# Interface mutations in a nanobody against fowl aviadenovirus A ORF26

## Starting design

The starting design is a 113-residue nanobody (VHH) modelled against a loop-rich surface of ORF26 from Fowl aviadenovirus A. All structures and outcomes come from comparing computational predictions, and none is measured. Numbering is sequential along each chain, not by antibody convention.

Target sequence: MLPPIGCDRLPEFDVVCPRDWIGFQSKCYYFSESESNWSEAEKFCRQQEAELAVPRSEEEKEFLLRQCGTGTNWLGVTRKSKDGADWVDASYDDYVPWYEIRGGGDCVYLNGDRVTSAYCDTQKLFVCSCQDSYSYWLENK

Starting nanobody: DVQLVESGGGLVQPGGSLRLSCAASESITDKMSLAWYRQGPGEQRELVAVINGGGSTNYADSVKGRFTISRDNAKNMVYLLMSNLRPEDTAVYYCNRGNRPPWGQGTQVTVSS

A model of the two together, with the target as the first chain:
């Protein structure tokens, strides 16, 4: 645990998230303006040194749902085995959702006020996330 | 696969505390998700708490603030610390890797006023 630091001891950050990315808590999020299938979305996020967003808390899930509005946006959650109830996150770690994921598809997306799954080759908007630069600096100092 | 055995249940008065344990037959890693479920009389099994890969935790609304899930990978153990117990917490509690059969025998928690 890092000790508290006064304001004049913190490094100066002009920007903690890239241009056109939205900050929430300790992460930055990119909400795409173009649609793609899941694999293309995942590749795009990784090219930005990010990953498709994965909800880790109820607050984050609510934030993502609010930001997506009526759009449909891919998340970094996929079904581990065909027709199973097992999921993995963007790092392929086991992921047990505390919320309902509707649908029978393998790829998960935000859908209005709920989280849904669909066939991975369908076209949807998507959300990338990464750690903000201030939080990254704190973890690596 | 990993076998999980629940223990630590018992009879406790309302407002009391109890710690449930879940012993794993193999090493637990940070990539694994582990969860506690419960099933009350005549009810469906419900998620109570989860610790996902990377260590994030989430809780059912009915237990948030009262229950804490944790794990000790060195001891191959997952715990559920239950505080401020209520009669409605009475159930058989199960440890599982994500709502996957087979389920263990579970451990009975009874909160009696």
């Amino acid at each position: 645990m890092l000790p508290p630091i006064g304001c004049d001891r913190l490094p100066e950050f002009d920007v903690v998230c890239p241009r056109d990315w939205i900050g929430f808590q300790s992460k930055c999020y990119y909400f795409s303006e173009s649609e793609s299938n899941w694999s293309e979305a995942e590749k795009f996020c990784r090219q930005q040194e990010a990953e498709l967003a994965v909800p880790r808390s109820e607050e984050e899930k609510e934030f993502l749902l609010r930001q997506c509005g009526t759009g449909t946006n891919w998340l970094g959650v996929t079904r581990k085995s065909k027709d199973g109830a097992d999921w993995v996150d963007a790092s392929y770690d086991d992921y047990v959702p505390w919320y309902e994921i509707r649908g029978g598809g393998d790829c998960v997306y935000l859908n209005g006020d709920r989280v849904t799954s669909a066939y991975c080759d369908t076209q949807k908007l998507f959300v990338c996330s990464c750690q903000d630069s201030y939080s990254y600096w704190l973890e690596n100092k | 696969d990993v076998q999980l055995v629940e223990s630590g249940g018992g009879l406790v008065q309302p407002g009391g505390s109890l710690r449930l344990s879940c012993a794993a037959s193999e090493s637990i890693t940070d990539k694994m998700s582990l969860a506690w479920y419960r099933q009350g009389p005549g009810e469906q099994r419900e998620l109570v708490a989860v610790i996902n890969g990377g260590g994030s935790t989430n809780y059912a609304d009915s237990v948030k603030g009262r229950f804490t899930i944790s794990r000790d990978n060195a001891k191959n153990m997952v715990y559920l610390l239950m505080s401020n117990l209520r009669p409605e917490d009475t159930a058989v509690y199960y440890c599982n890797r994500g709502n996957r059969p087979p389920w263990g025998q579970g451990t009975q928690v009874t909160v009696s006023s």

Binder K31 in CDR1 forms a salt bridge with target D93, while binder R97 and R100 in CDR3 pair with target D94. Binder S33, N52 and N58 hydrogen-bond to the target backbone, and binder L47, V50 and S56 rest against target W98, V96 and R56, respectively.

Each variant carries one binder mutation and is compared with the parent, the best design up to that point.

## K31W

K31W likely disfavors complex formation by a wide margin. In the parent, this CDR1 lysine lies against target D93 and pairs with its charge. The variant cannot be placed with confidence, so its contacts are unknown. A bulky, neutral indole is plausibly a poor partner for this acidic spot.

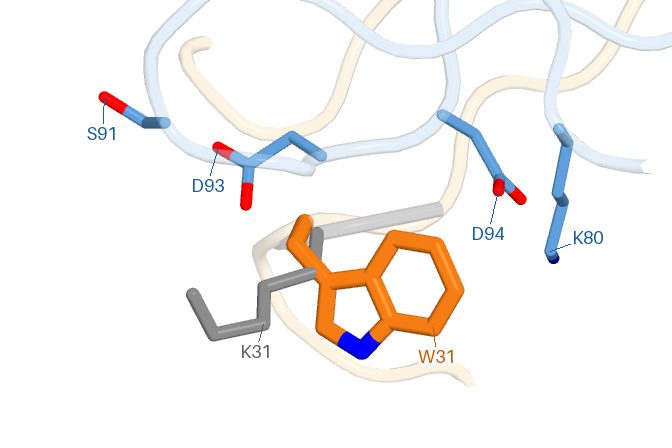
K31W laid onto the parent's pose near target K80, D93 and D94, with the old side chain gray, the new one orange and target residues blue. In every panel, a dashed line is a polar contact in that particular model; the text follows the consensus of the predictions, so the two can differ.

## S33T

The S33T form is predicted to perform far worse than the parent. Binder S33, in CDR1, hydrogen-bonds to the backbone of target D94 and fits against D94 and V96. Threonine keeps the hydroxyl, yet no reliable complex emerges, suggesting that even one extra methyl group crowds the site.

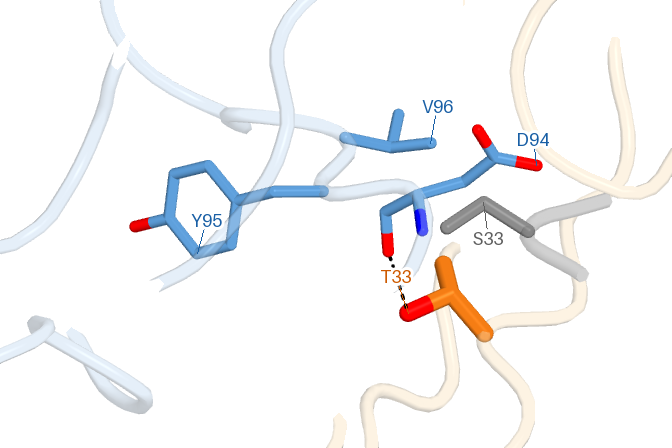
S33T beside target D94, Y95 and V96.

## N52S

Applied to the parent, N52S is expected to disfavor binding strongly. The CDR2 asparagine makes a hydrogen bond to the backbone of target V96. The variant's placement is uncertain, but serine may be too short to reach that partner.

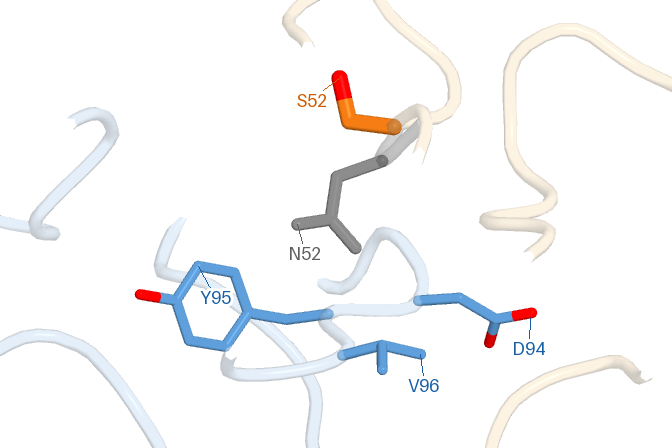
N52S overlaid on the parent's pose near target D94, Y95 and V96.

## S33W

The S33W variant falls far short of the parent in the prediction, with no dependable binding geometry. Tryptophan removes the hydroxyl that bonds to target D94 and probably cannot fit where serine meets D94 and V96.

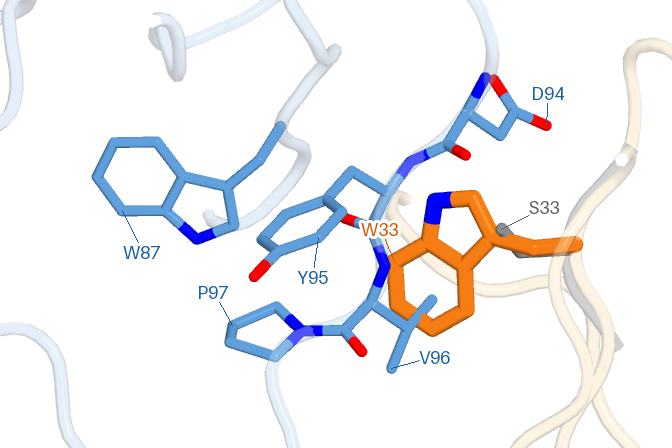
S33W overlaid on the parent's pose near target W87, D94 and V96.

## R100Y

After R100Y, the binder is predicted to hold the target much more loosely. Binder R100 lies against target D86 and forms salt bridges with both D86 and D94, despite the like charge of target K80 nearby. Tyrosine cannot supply these ion pairs, which may be why no convincing pose is found.

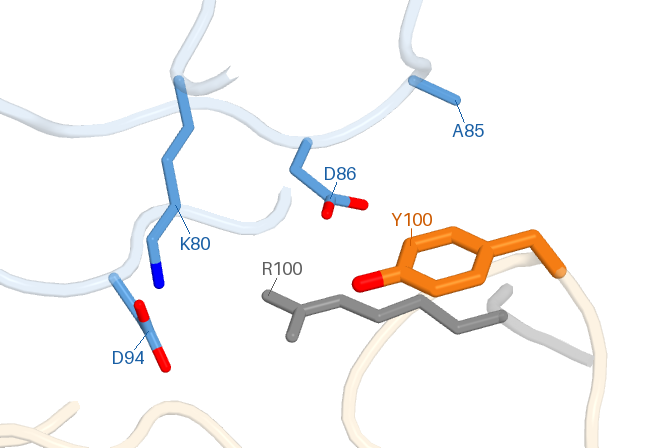
R100Y overlaid on the parent's pose near target K80, D86 and D94.

## N58D

N58D is likely to hinder complex formation severely. Binder N58, in CDR2, hydrogen-bonds to the backbone of target R56 and leans on target W98. The variant has no trustworthy pose. Aspartate is similar in size but cannot ordinarily donate a side-chain hydrogen bond, and its charge may be unwelcome near target E58.

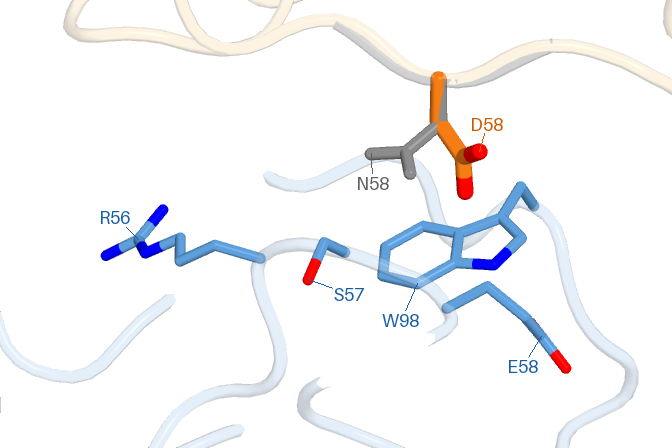
N58D overlaid on the parent's pose near target R56, E58 and W98.

## N58I

The N58I form also performs far worse than the parent in the model, and its position on the target is unresolved. Isoleucine could in principle cover target W98, but offers nothing to the R56 backbone. Both replacements thus point to a need for the neutral amide.

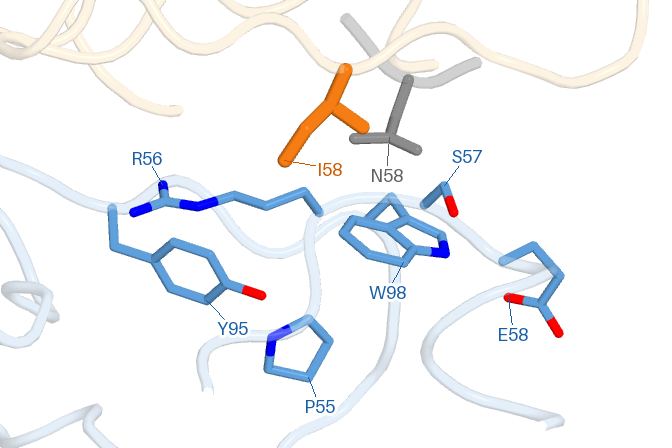
N58I beside target R56, Y95 and W98.

## N52Q

N52Q is predicted to favor binding. Glutamine preserves the hydrogen bond to the backbone of target V96 and adds packing against that residue. The extra methylene apparently improves the fit without sacrificing the amide. This variant becomes the parent.

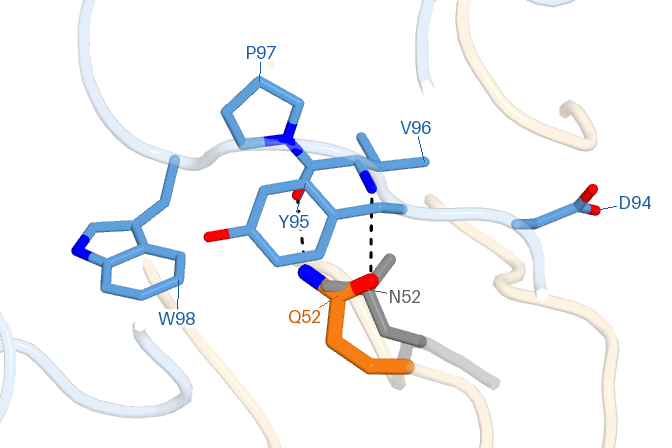
N52Q beside target Y95, V96 and P97.

## S33W on the N52Q background

Here S33W is computed to underperform the new parent greatly, again without a credible pose. Binder S33 still bonds to target D94 and nestles against V96 in this parent, so glutamine at binder position 52 seems to open no room for an indole.

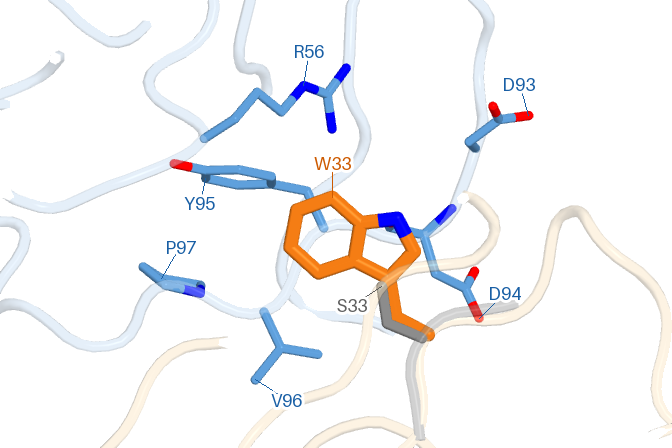
S33W overlaid on the N52Q parent's pose near target D93, D94 and V96.

## Q52V

With Q52V, the modelled hold on the target is much weaker, and the pose is undetermined. Binder Q52 both contacts target V96 and bonds to its backbone. Valine is short and nonpolar, so it probably cannot replace that combination.

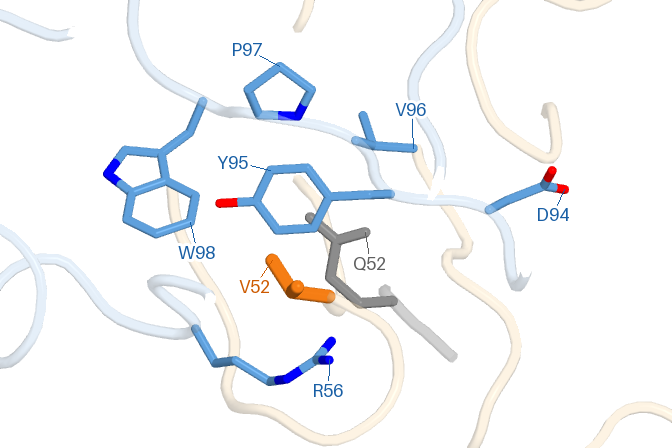
Q52V beside target Y95, V96 and P97.

## S33Y

S33Y likely disfavors complex formation to a large degree, and the model does not settle on a pose. Tyrosine has a hydroxyl, but holds it far beyond where serine meets the target D94 backbone. As with threonine and tryptophan, size is the probable obstacle.

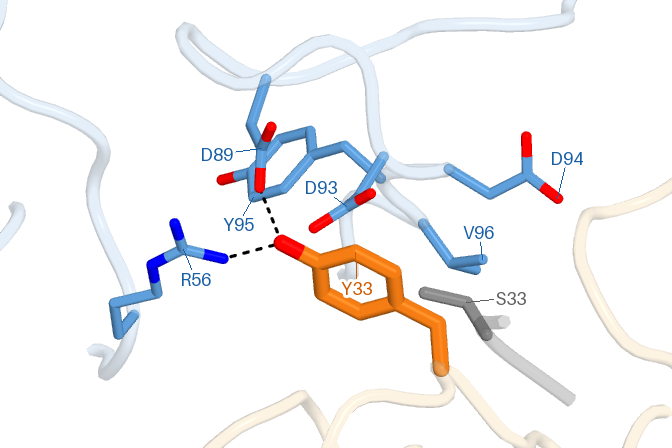
S33Y beside target D93, D94 and V96.

## Q52W

The Q52W form is expected to perform far worse than the parent and cannot be reliably positioned. Tryptophan offers more surface, but its rigid ring presumably cannot reproduce glutamine's bond to the target V96 backbone. Of the residues examined here, only the two amides are tolerated.

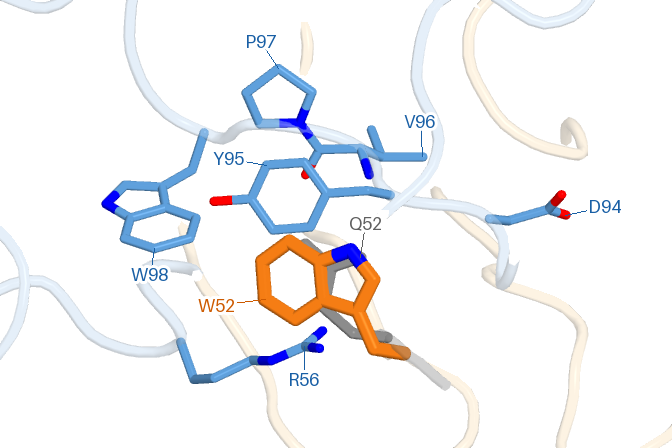
Q52W overlaid on the parent's pose near target Y95, V96 and W98.

## S56Y

S56Y is predicted to favor binding strongly. In the current parent, this CDR2 serine only grazes target R56, whereas tyrosine packs against it. Aromatic rings suit arginine's flat, charged guanidinium group, which may account for the gain.

Other contacts shift too. Binder K31 trades its salt bridge with target D93 for a backbone-to-backbone hydrogen bond with that residue and contact with target Y92, while binder Q52 stops packing on target V96. The N52Q/S56Y design becomes the parent.

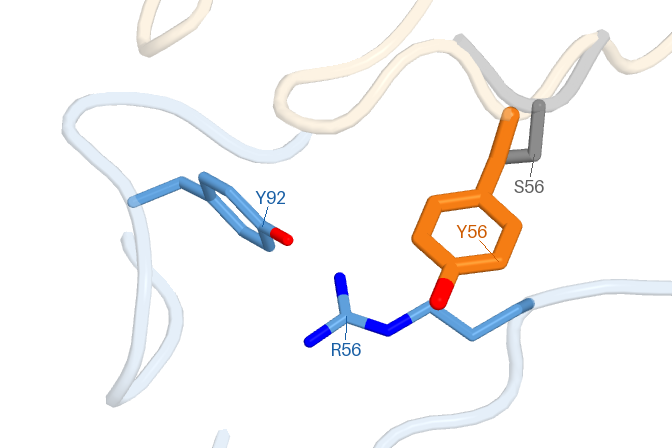
S56Y beside target R56 and Y92.

## R97K

The R97K variant underperforms the parent in the prediction. Binder R97 sits near target K80, lies against target D94 and forms a salt bridge with D94. Lysine keeps the charge but loses these contacts and merely brushes target V96, suggesting that arginine's reach and shape matter.

Binder K31 and Q52 revert to their earlier contacts, binder G53 gains a backbone hydrogen bond with target D94, and binder L47 loses contact with target V96. The gains evidently do not compensate, and arginine is retained.

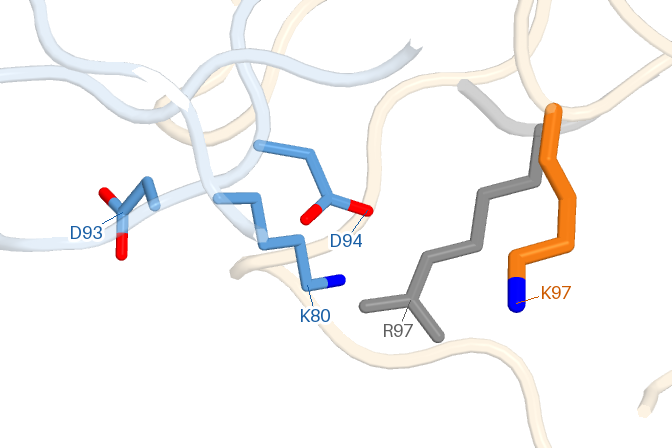
R97K beside target K80, D93 and D94.

## G53A

After G53A, the binder is predicted to hold the target more tightly. The CDR2 glycine scarcely reaches target Y92, whereas alanine rests on target D93. Binder K31 regains its D93 salt bridge, giving up its D93 backbone bond and Y92 contact. Binder Q52 packs on target V96 again, while binder L47 no longer does.

The methyl group may fill a small gap, although its direct effect cannot be separated from these shifts. G53A is carried forward.

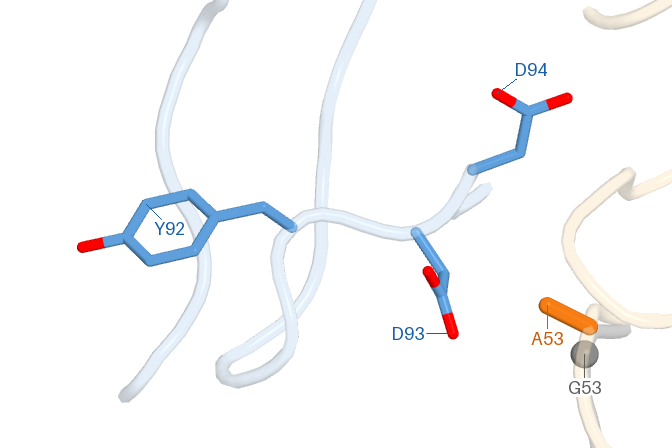
G53A beside target Y92, D93 and D94.

## N99E

N99E likely leaves complex formation about unchanged. Asparagine and glutamate at this CDR3 position both make only marginal contact with target A85, so the side chain seems peripheral. The parent is kept.

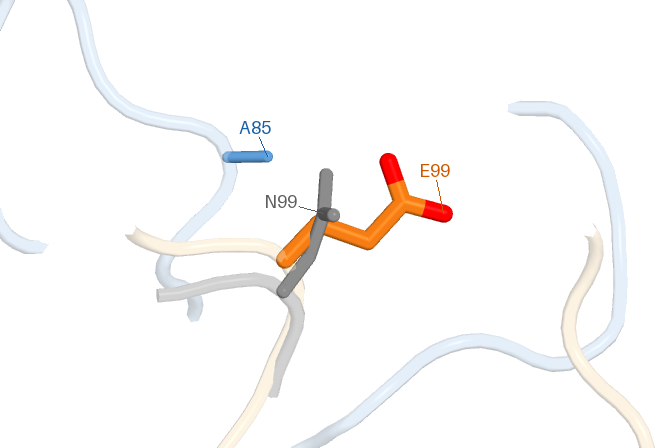
N99E beside target A85.

## Final design and target preferences

The best design combines N52Q, G53A and S56Y, all in CDR2. Its interface is modelled with confidence, and it is predicted to bind far better than the starting design.

Final nanobody: DVQLVESGGGLVQPGGSLRLSCAASESITDKMSLAWYRQGPGEQRELVAVIQAGGYTNYADSVKGRFTISRDNAKNMVYLLMSNLRPEDTAVYYCNRGNRPPWGQGTQVTVSS

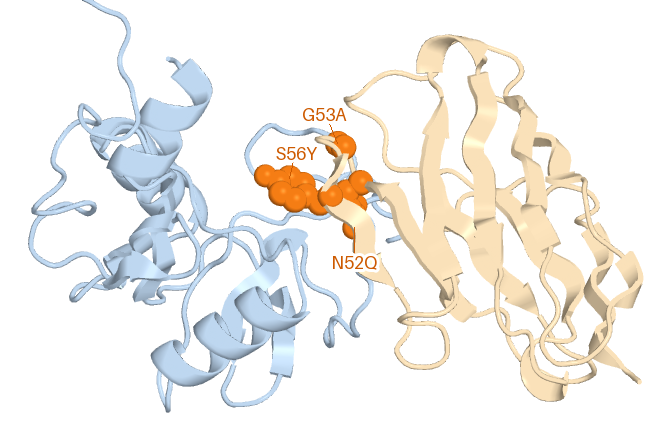
The final complex, with the target pale blue, the binder pale orange and side chains that differ from the start as orange spheres.

The predictions favor basic side chains facing the target's acidic loops: arginine at binder positions 97 and 100 for target D94 and D86, and lysine at binder position 31 beside target D93, although that salt bridge comes and goes. Against the target backbone, they favor serine at binder position 33, glutamine at 52 and asparagine at 58. Packing comes from binder A53 on target D93 and binder Y56 on target R56, with the unvaried binder L47 and V50 covering target W98 and V96.

In the binder, the predictions argue against enlarging S33, replacing the amides at 52 and 58 with nonpolar, shorter or acidic groups as tried here, putting aromatics at 31 or 100, and substituting lysine for R97. They favor added bulk where the parent makes little contact, as at 53 and 56, with the backbone hydrogen bonds and arginine salt bridges left intact.